Interviewer: The target is a bacterial DUF4261 domain-containing protein, with this sequence: PVFNWIWFGLYRTEKGISGYTYGMECFGKDELEIIDADAQPSDVRDFLSSLASYVLEYDVTLHDGETIGFSADEKHSIVRSQGVALPDRMTLKISYGIS

The starting design is an 82-residue minibinder: MKTVKVPLTEELKKEAFALMEGLGNPLIIEGVRGNTTIVIEKSEDGKDVSAEVIYADSMSEKDAINLFVEVLRASLAKVQAQ

Co-folded model of the target and the binder:
């Protein structure tokens, strides 16, 4: 394989914590983003890492308009749109927050 | 899982700063299979950098540090080639 490692970048905005993956496209998957989460950076990091691992381990294709959850009480909507941290490509925006 | 704080030489710090310039802070690098995690983070004033490796209990600390160096350099080479 050309590349066996995934990078996760985190950054603060005035609205919250955002994060993104970089390297998933090497495996034919869209990069993932969380935008302006009301959460600790470690929570965003852990979620992105878990979702990326799930997608790669099980060869999952996530689709625009779907929801996913790691438990019955957890639902995250997925929107495919122009990347925020990666503006030159489409990425999957995953909603994040405890409701 | 175990964690080690990597003792960074000045050369490794320069390489870490270079890698982070293109990717962000903190920078987290994970293997595709999730058994090793590297965390690189700038100090609050931005003038220093620290690194940790979270690794499997079956791996020695020496091997975890060697893996950090290999992954850092491979990642930097990949980023710089693009």
């Amino acid at each position: 394989p050309v590349f066996n490692w995934i990078w996760f970048g985190l950054y603060r905005t005035e609205k919250g914590i955002s994060g993104y993956t970089y390297g998933m496209e090497c495996f034919g998957k869209d990069e993932l983003e969380i935008i302006d989460a009301d959460a600790q950076p470690s929570d965003v990091r852990d979620f992105l890492s878990s979702l990326a691992s799930y997608v790669l381990e099980y060869d999952v294709t996530l689709h625009d308009g779907e929801t996913i959850g790691f438990s019955a009480d957890e639902k995250h909507s997925i929107v495919r749109s122009q990347g925020v941290a990666l503006p030159d490509r489409m990425t999957l925006k995953i909603s994040y927050g405890i409701s | 899982m175990k964690t080690v704080k990597v003792p960074l030489t000045e050369e490794l710090k320069k390489e870490a700063f270079a890698l982070m310039e293109g990717l962000g802070n903190p920078l987290i690098i994970e293997g595709v299979r999730g058994n090793t995690t590297i965390v690189i983070e700038k100090s609050e004033d931005g003038k220093d950098v620290s690194a940790e490796v979270i690794y499997a209990d079956s791996m020695s600390e020496k091997d975890a540090i060697n893996l950090f160096v290999e992954v850092l350099r491979a990642s930097l080479a990949k980023v710089q080639a693009q």

How does it sit?

Designer: Its second strand pairs with a target strand, with binder Ile28, Glu30 and Val32 making backbone hydrogen bonds to target Phe8, Ile6 and Asn4. Its helices and strands also cover the target's aromatic Phe3, Trp5, Trp7 and Tyr22. Every structure and every change in binding discussed here is computed, not measured.

Interviewer: Take Leu27→Ile/Lys78→Tyr. Leu27 rests against target Trp7, and Lys78 against target Phe3. Would this variant be expected to bind less well?

Designer: Yes, less well, so the starting design remains the template, the best so far on which changes are made. The variant has no reliable predicted placement, which leaves no contacts to explain the loss or divide it between the changes.

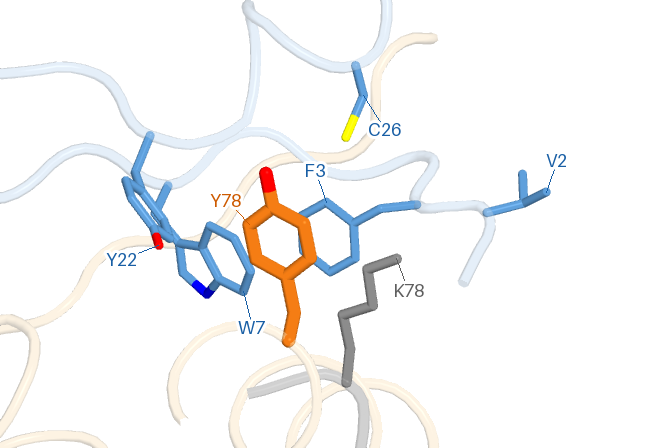
Lys78→Tyr near target Phe3, Trp7 and Tyr22, with the old side chain gray, the new one orange and target residues blue. Throughout, dashed lines are the polar contacts of just the one model drawn; the text follows the consensus of the predictions, so the two can differ.

Interviewer: In Ile28→Glu/Lys62→Glu, Ile28 pairs with target Phe8 and touches Arg45, while Lys62, on the second helix, has no lasting target contact. How is the computed favourability of binding affected?

Designer: It rises sharply, and this becomes the template. The binder shifts along the target strand: the backbones of Glu28 and Leu27 now bond to target Leu10, and Val32 pairs with target Ile6. Binder Leu19 gains target Trp7 and Pro26 gains Tyr20, while Leu27 leaves Trp7 and Ile29 leaves Trp5. Glu62 still makes no steady contact. The new strand alignment probably fits better, though neither change is tested alone.

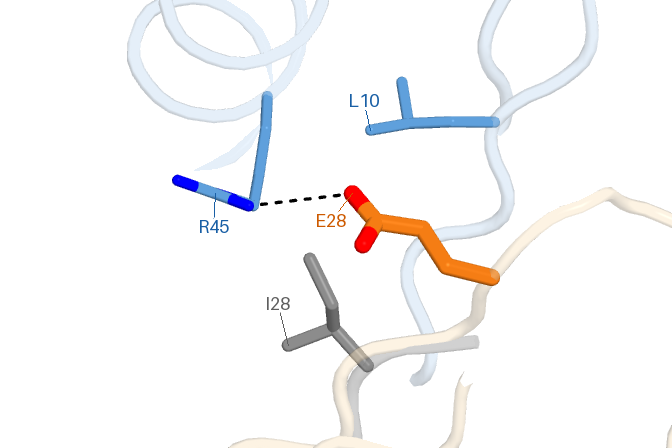
Ile28→Glu beside target Leu10 and Arg45, with the old binder laid onto the new pose.

Interviewer: Pro26 lies in a loop against target Gly9 and Tyr20, and Ile40, in the third strand, touches target Trp7. What's the predicted outcome of Pro26→Ala/Ile40→Leu?

Designer: A reduction. Ala26 only grazes target Gly9, Leu10 and Tyr20, and Leu40 has no steady contact, although binder Ile29 picks up Gly9. Proline's ring may both stiffen the loop and supply surface against the tyrosine, but either change could be responsible.

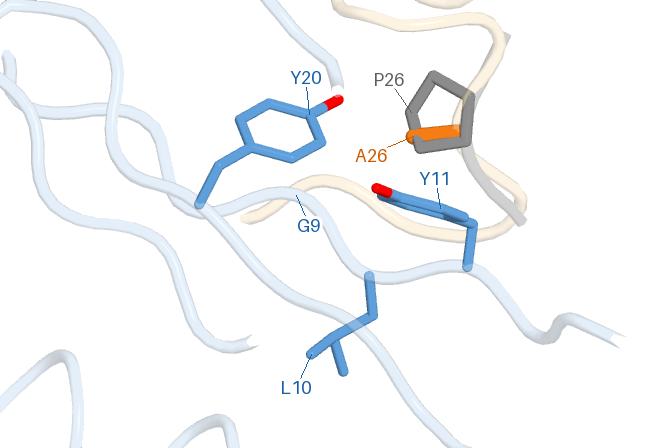
Pro26→Ala near target Gly9, Leu10 and Tyr20.

Interviewer: Ile29, on the pairing strand, sits against target Trp7. Predict the effect of Ile29→Trp on complex formation.

Designer: It is predicted to be strongly disfavoured. Trp29 touches more of the target, reaching Trp7, Phe8, Gly9 and Tyr22, and binder Val71 gains Trp7 as Leu19 loses it. I infer that the large ring crowds a space suited to isoleucine. More contact need not mean a better fit.

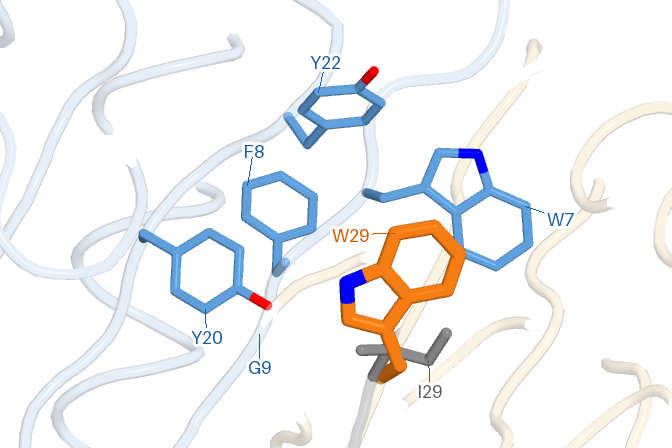
Ile29→Trp among target Trp7, Phe8, Gly9 and Tyr22.

Interviewer: Leu23, on the first helix, leans on target Tyr22 and hydrogen-bonds through its backbone to Tyr20. Arg33 bonds to target Asn4 and lies along Trp5. Would Leu23→Ala/Arg33→Asn be predicted to bind less well than the template?

Designer: Yes, far less well, and its position on the target becomes uncertain. Alanine may leave a gap beside the target's aromatic rings, but the part played by Asn33 cannot be separated out.

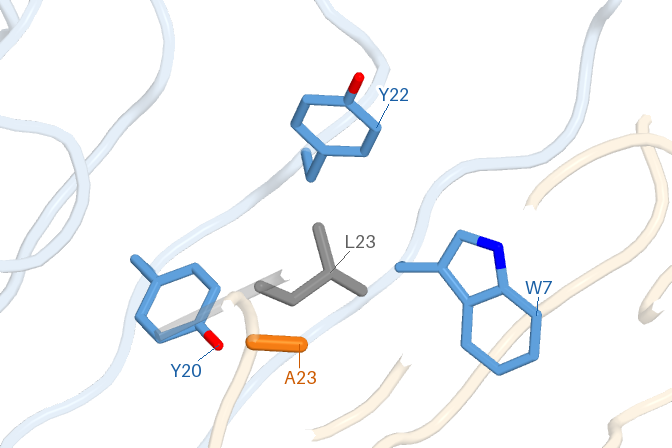
Leu23→Ala near target Trp7, Tyr20 and Tyr22, with the variant laid onto the earlier design's pose.

Interviewer: Glu28 pairs with target Leu10 through its backbone. How does Glu28→Asp affect the modelled favourability of binding?

Designer: It is essentially unaffected, and Glu28 stays. Asp28 keeps the backbone bond and adds a salt bridge to target Arg45. Such a bridge may gain little because both charges must give up some contact with water.

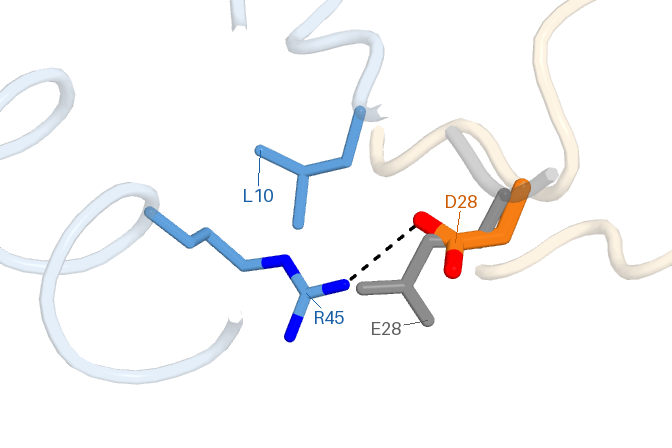
Glu28→Asp beside target Leu10 and Arg45.

Interviewer: What's the predicted outcome of Glu28→Asp/Arg33→Tyr, which also replaces the arginine lying against target Asn4 and Trp5?

Designer: A reduction. Asp28 again bridges to target Arg45, while Tyr33 touches Asn4 and Trp5 without the hydrogen bond to Asn4. Since Asp28 alone makes little difference, suspicion falls on the tyrosine, though the contacts don't establish why.

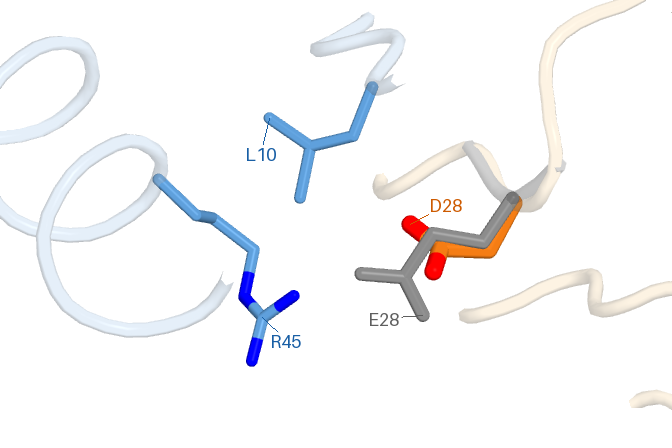
Glu28→Asp, in the two-change variant, near target Leu10 and Arg45.

Interviewer: On the third strand, Ile38 touches target Trp5 and Trp7, and Ile40 touches Trp7. Predict how Ile38→Tyr/Ile40→Thr affects complex formation.

Designer: It is predicted to be heavily disfavoured, with no dependable binding arrangement. One change adds bulk and the other polarity, so together they plausibly spoil the hydrophobic surface that receives the tryptophans, or the binder's own core.

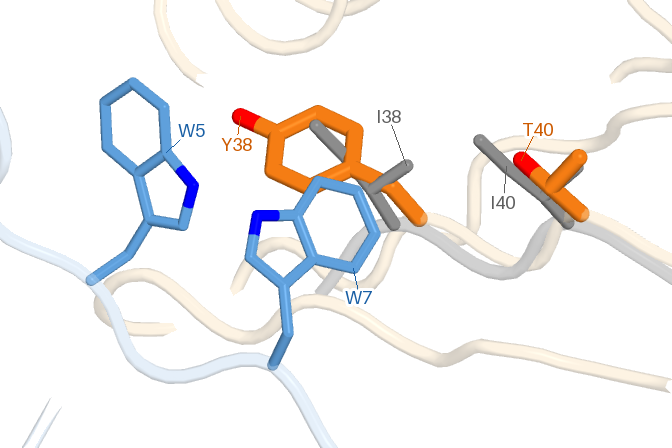
Ile38→Tyr/Ile40→Thr near target Trp5 and Trp7.

Interviewer: Arg33→Ser shortens the side chain that meets target Asn4 and Trp5. Would you expect weaker binding?

Designer: No, the prediction is about the same, and the template stands. Ser33 still touches target Trp5 but loses Asn4. That suggests arginine's hydrogen bond is dispensable, and that losing it doesn't explain the tyrosine result.

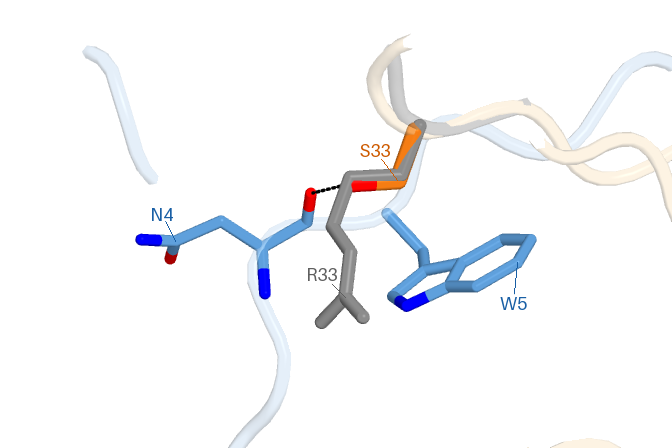
Arg33→Ser beside target Asn4 and Trp5.

Interviewer: Val32 pairs with target Ile6, and its side chain meets Phe8. What does Val32→Phe do to the computed favourability of binding?

Designer: It goes down. Phe32 keeps both interactions, but binder Arg33 stops resting on target Asn4 and Leu67 leaves Trp5, while Val71 gains Trp7. A broad, rigid ring here may nudge its neighbours out of place.

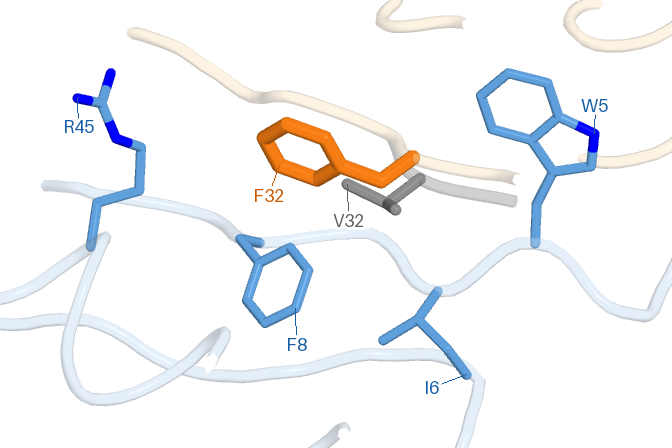
Val32→Phe near target Trp5, Ile6, Phe8 and Arg45.

Interviewer: Leu23 contacts target Tyr20 and Tyr22. Ser75, on the second helix, touches target Phe3 and hydrogen-bonds to Trp7. What's the predicted outcome of Leu23→Met/Ser75→Thr?

Designer: An improvement, and both changes enter the template. Met23 keeps the old contacts and also reaches target Trp7. Thr75 lies against Trp7, giving up the hydrogen bond and Phe3. Binder Val71 joins them at Trp7 as Leu19 and Ile40 withdraw. Flexible methionine and threonine's extra methyl may enclose the ring more snugly, but the credit belongs to the pair.

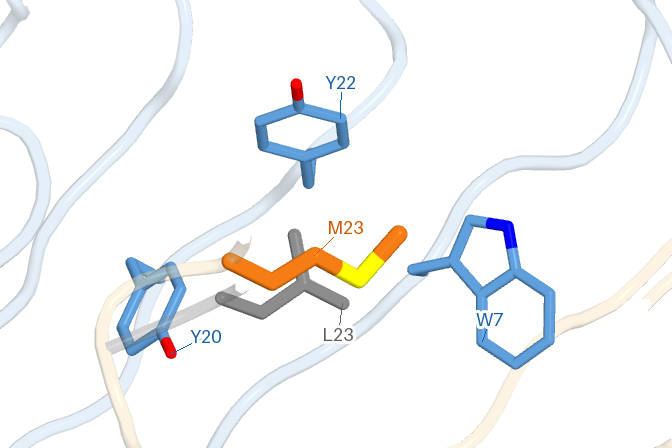
Leu23→Met beside target Trp7, Tyr20 and Tyr22.

Interviewer: Arg33 now bonds to the backbone of target Pro1 while touching Asn4 and Trp5, and Ala74 touches target Val2. Predict the effect of Arg33→Leu/Ala74→Gly on complex formation.

Designer: It is predicted to be largely unaffected, so neither is kept. Leu33 retains target Asn4 and Trp5 without the hydrogen bond, and Gly74 only brushes Val2. The contacts with the very start of the target chain seem to matter little.

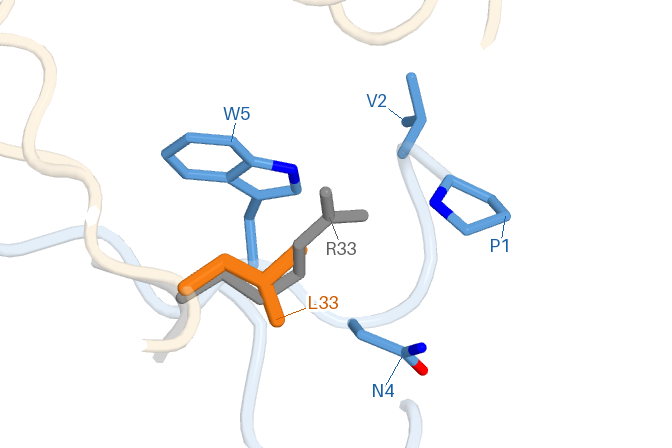
Arg33→Leu near target Pro1, Val2, Asn4 and Trp5.

Interviewer: Would Arg33→Val, replacing that same partner of target Pro1, Asn4 and Trp5, be predicted to bind less well?

Designer: Yes, much less well. Val33 keeps only target Trp5, while binder Thr36 and Ile38 lose Trp5 and Val32 loses Phe8. Because serine and leucine are tolerated, neither shortness nor lost charge accounts for it. Valine's branch next to the backbone may disturb the packing around Trp5.

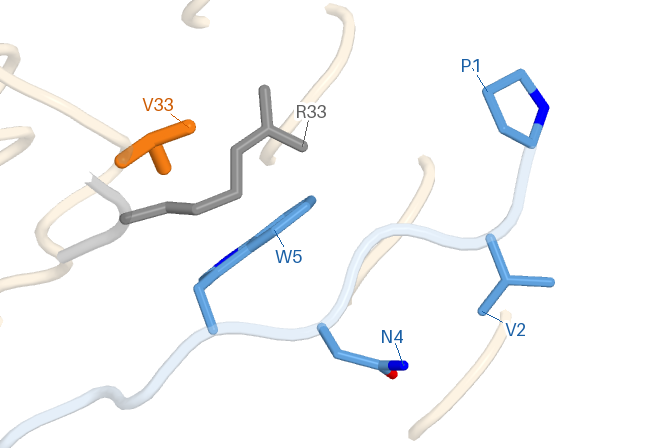
Arg33→Val near target Pro1, Asn4 and Trp5.

Interviewer: Val32 meets target Ile6 and Phe8, and Val79 meets target Tyr22. How is the modelled favourability affected by Val32→Lys/Val79→Ile?

Designer: It hardly moves, and the template is unchanged. Both new residues keep the old contacts. Lysine's flexible hydrocarbon stem can presumably lie along target Phe8 where a ring fits poorly, and isoleucine is a modest step from valine.

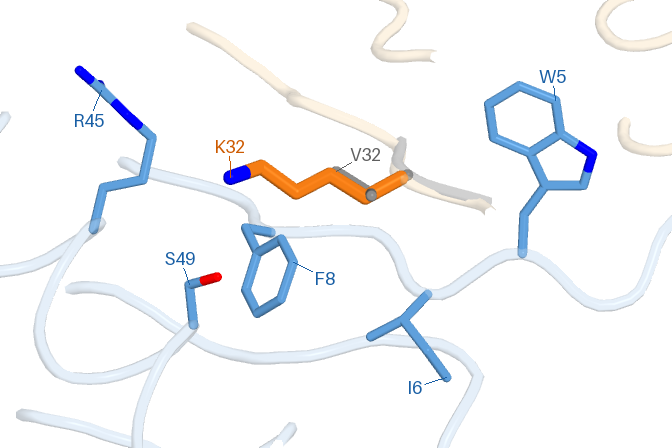
Val32→Lys near target Ile6, Phe8 and Arg45.

Interviewer: Leu27's steady contact is its backbone bond to target Leu10. What's the predicted outcome of Leu27→Asp?

Designer: An improvement, giving a new template. Asp27 keeps that bond, rests against target Tyr11 and hydrogen-bonds to the backbone of Arg12. This change stands alone, so it earns the credit. A short carboxylate is well suited to accepting a backbone hydrogen bond, and probably secures this end of the strand pairing.

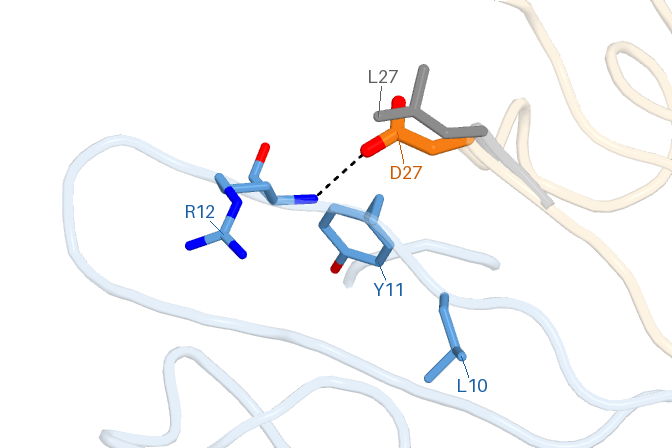
Leu27→Asp beside target Leu10, Tyr11 and Arg12.

Interviewer: Val32 contacts target Ile6 and Phe8, and Arg33 contacts target Pro1, Asn4 and Trp5. Predict the effect of Val32→Arg/Arg33→Phe on complex formation.

Designer: Little difference is predicted, so the template stays. Arg32 keeps the old contacts and adds a hydrogen bond to target Ser49, but brings its positive charge close to target Arg45. Those effects may cancel. Phe33 keeps target Asn4 and Trp5 without the Pro1 bond, so an aromatic ring is not ruled out there.

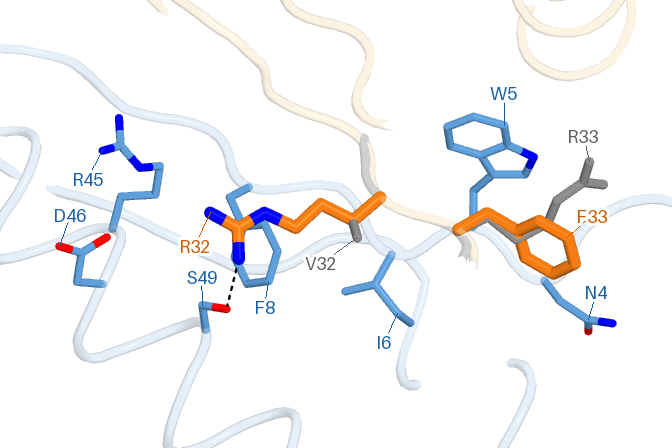
Val32→Arg/Arg33→Phe near target Asn4, Trp5, Phe8, Arg45 and Ser49.

Interviewer: Which design is best overall?

Designer: The one carrying Leu23→Met/Leu27→Asp/Ile28→Glu/Lys62→Glu/Ser75→Thr. It is predicted to bind far better than the start, with a confidently modelled interface. Its sequence is: MKTVKVPLTEELKKEAFALMEGMGNPDEIEGVRGNTTIVIEKSEDGKDVSAEVIYADSMSEEDAINLFVEVLRATLAKVQAQ

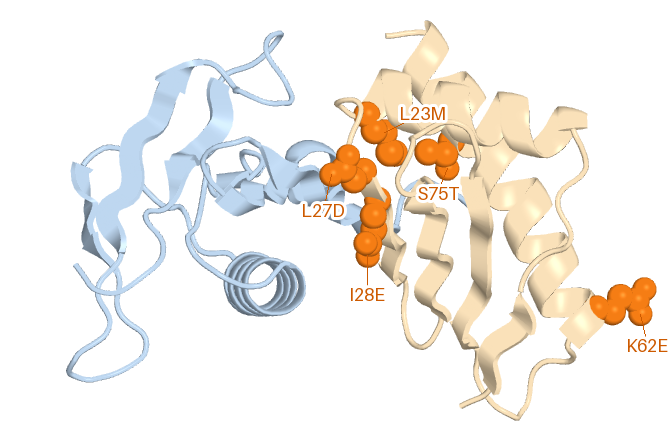
The whole final complex, with the target pale blue, the binder pale orange and the side chains that differ from the start as orange spheres.

Interviewer: What does this target want from a binder?

Designer: The predictions favour a strand whose backbone pairs with target Ile6, Phe8 and Leu10, through binder positions 32, 30, 28 and 27. Aspartate suits 27, where it reaches the backbone of target Arg12. Either acid serves at 28, and binder Glu30 forms a salt bridge with target Arg45.

They also favour close-fitting, largely hydrophobic side chains around target Trp5, Trp7 and Tyr22: the binder's Met23, Ile29, Ile38, Val71, Thr75 and Val79, with Pro26 against target Tyr20. Position 32 accepts valine or, in the pairs tried, a flexible basic residue, and 33 takes arginine, serine and apparently leucine or phenylalanine.

They argue against tryptophan at 29, phenylalanine at 32, and valine or probably tyrosine at 33. Alanine at 23 or 26 and replacements at 38 and 40 also look risky, though those appear only in paired changes. Extra contacts or a new salt bridge do not by themselves bring better predicted binding.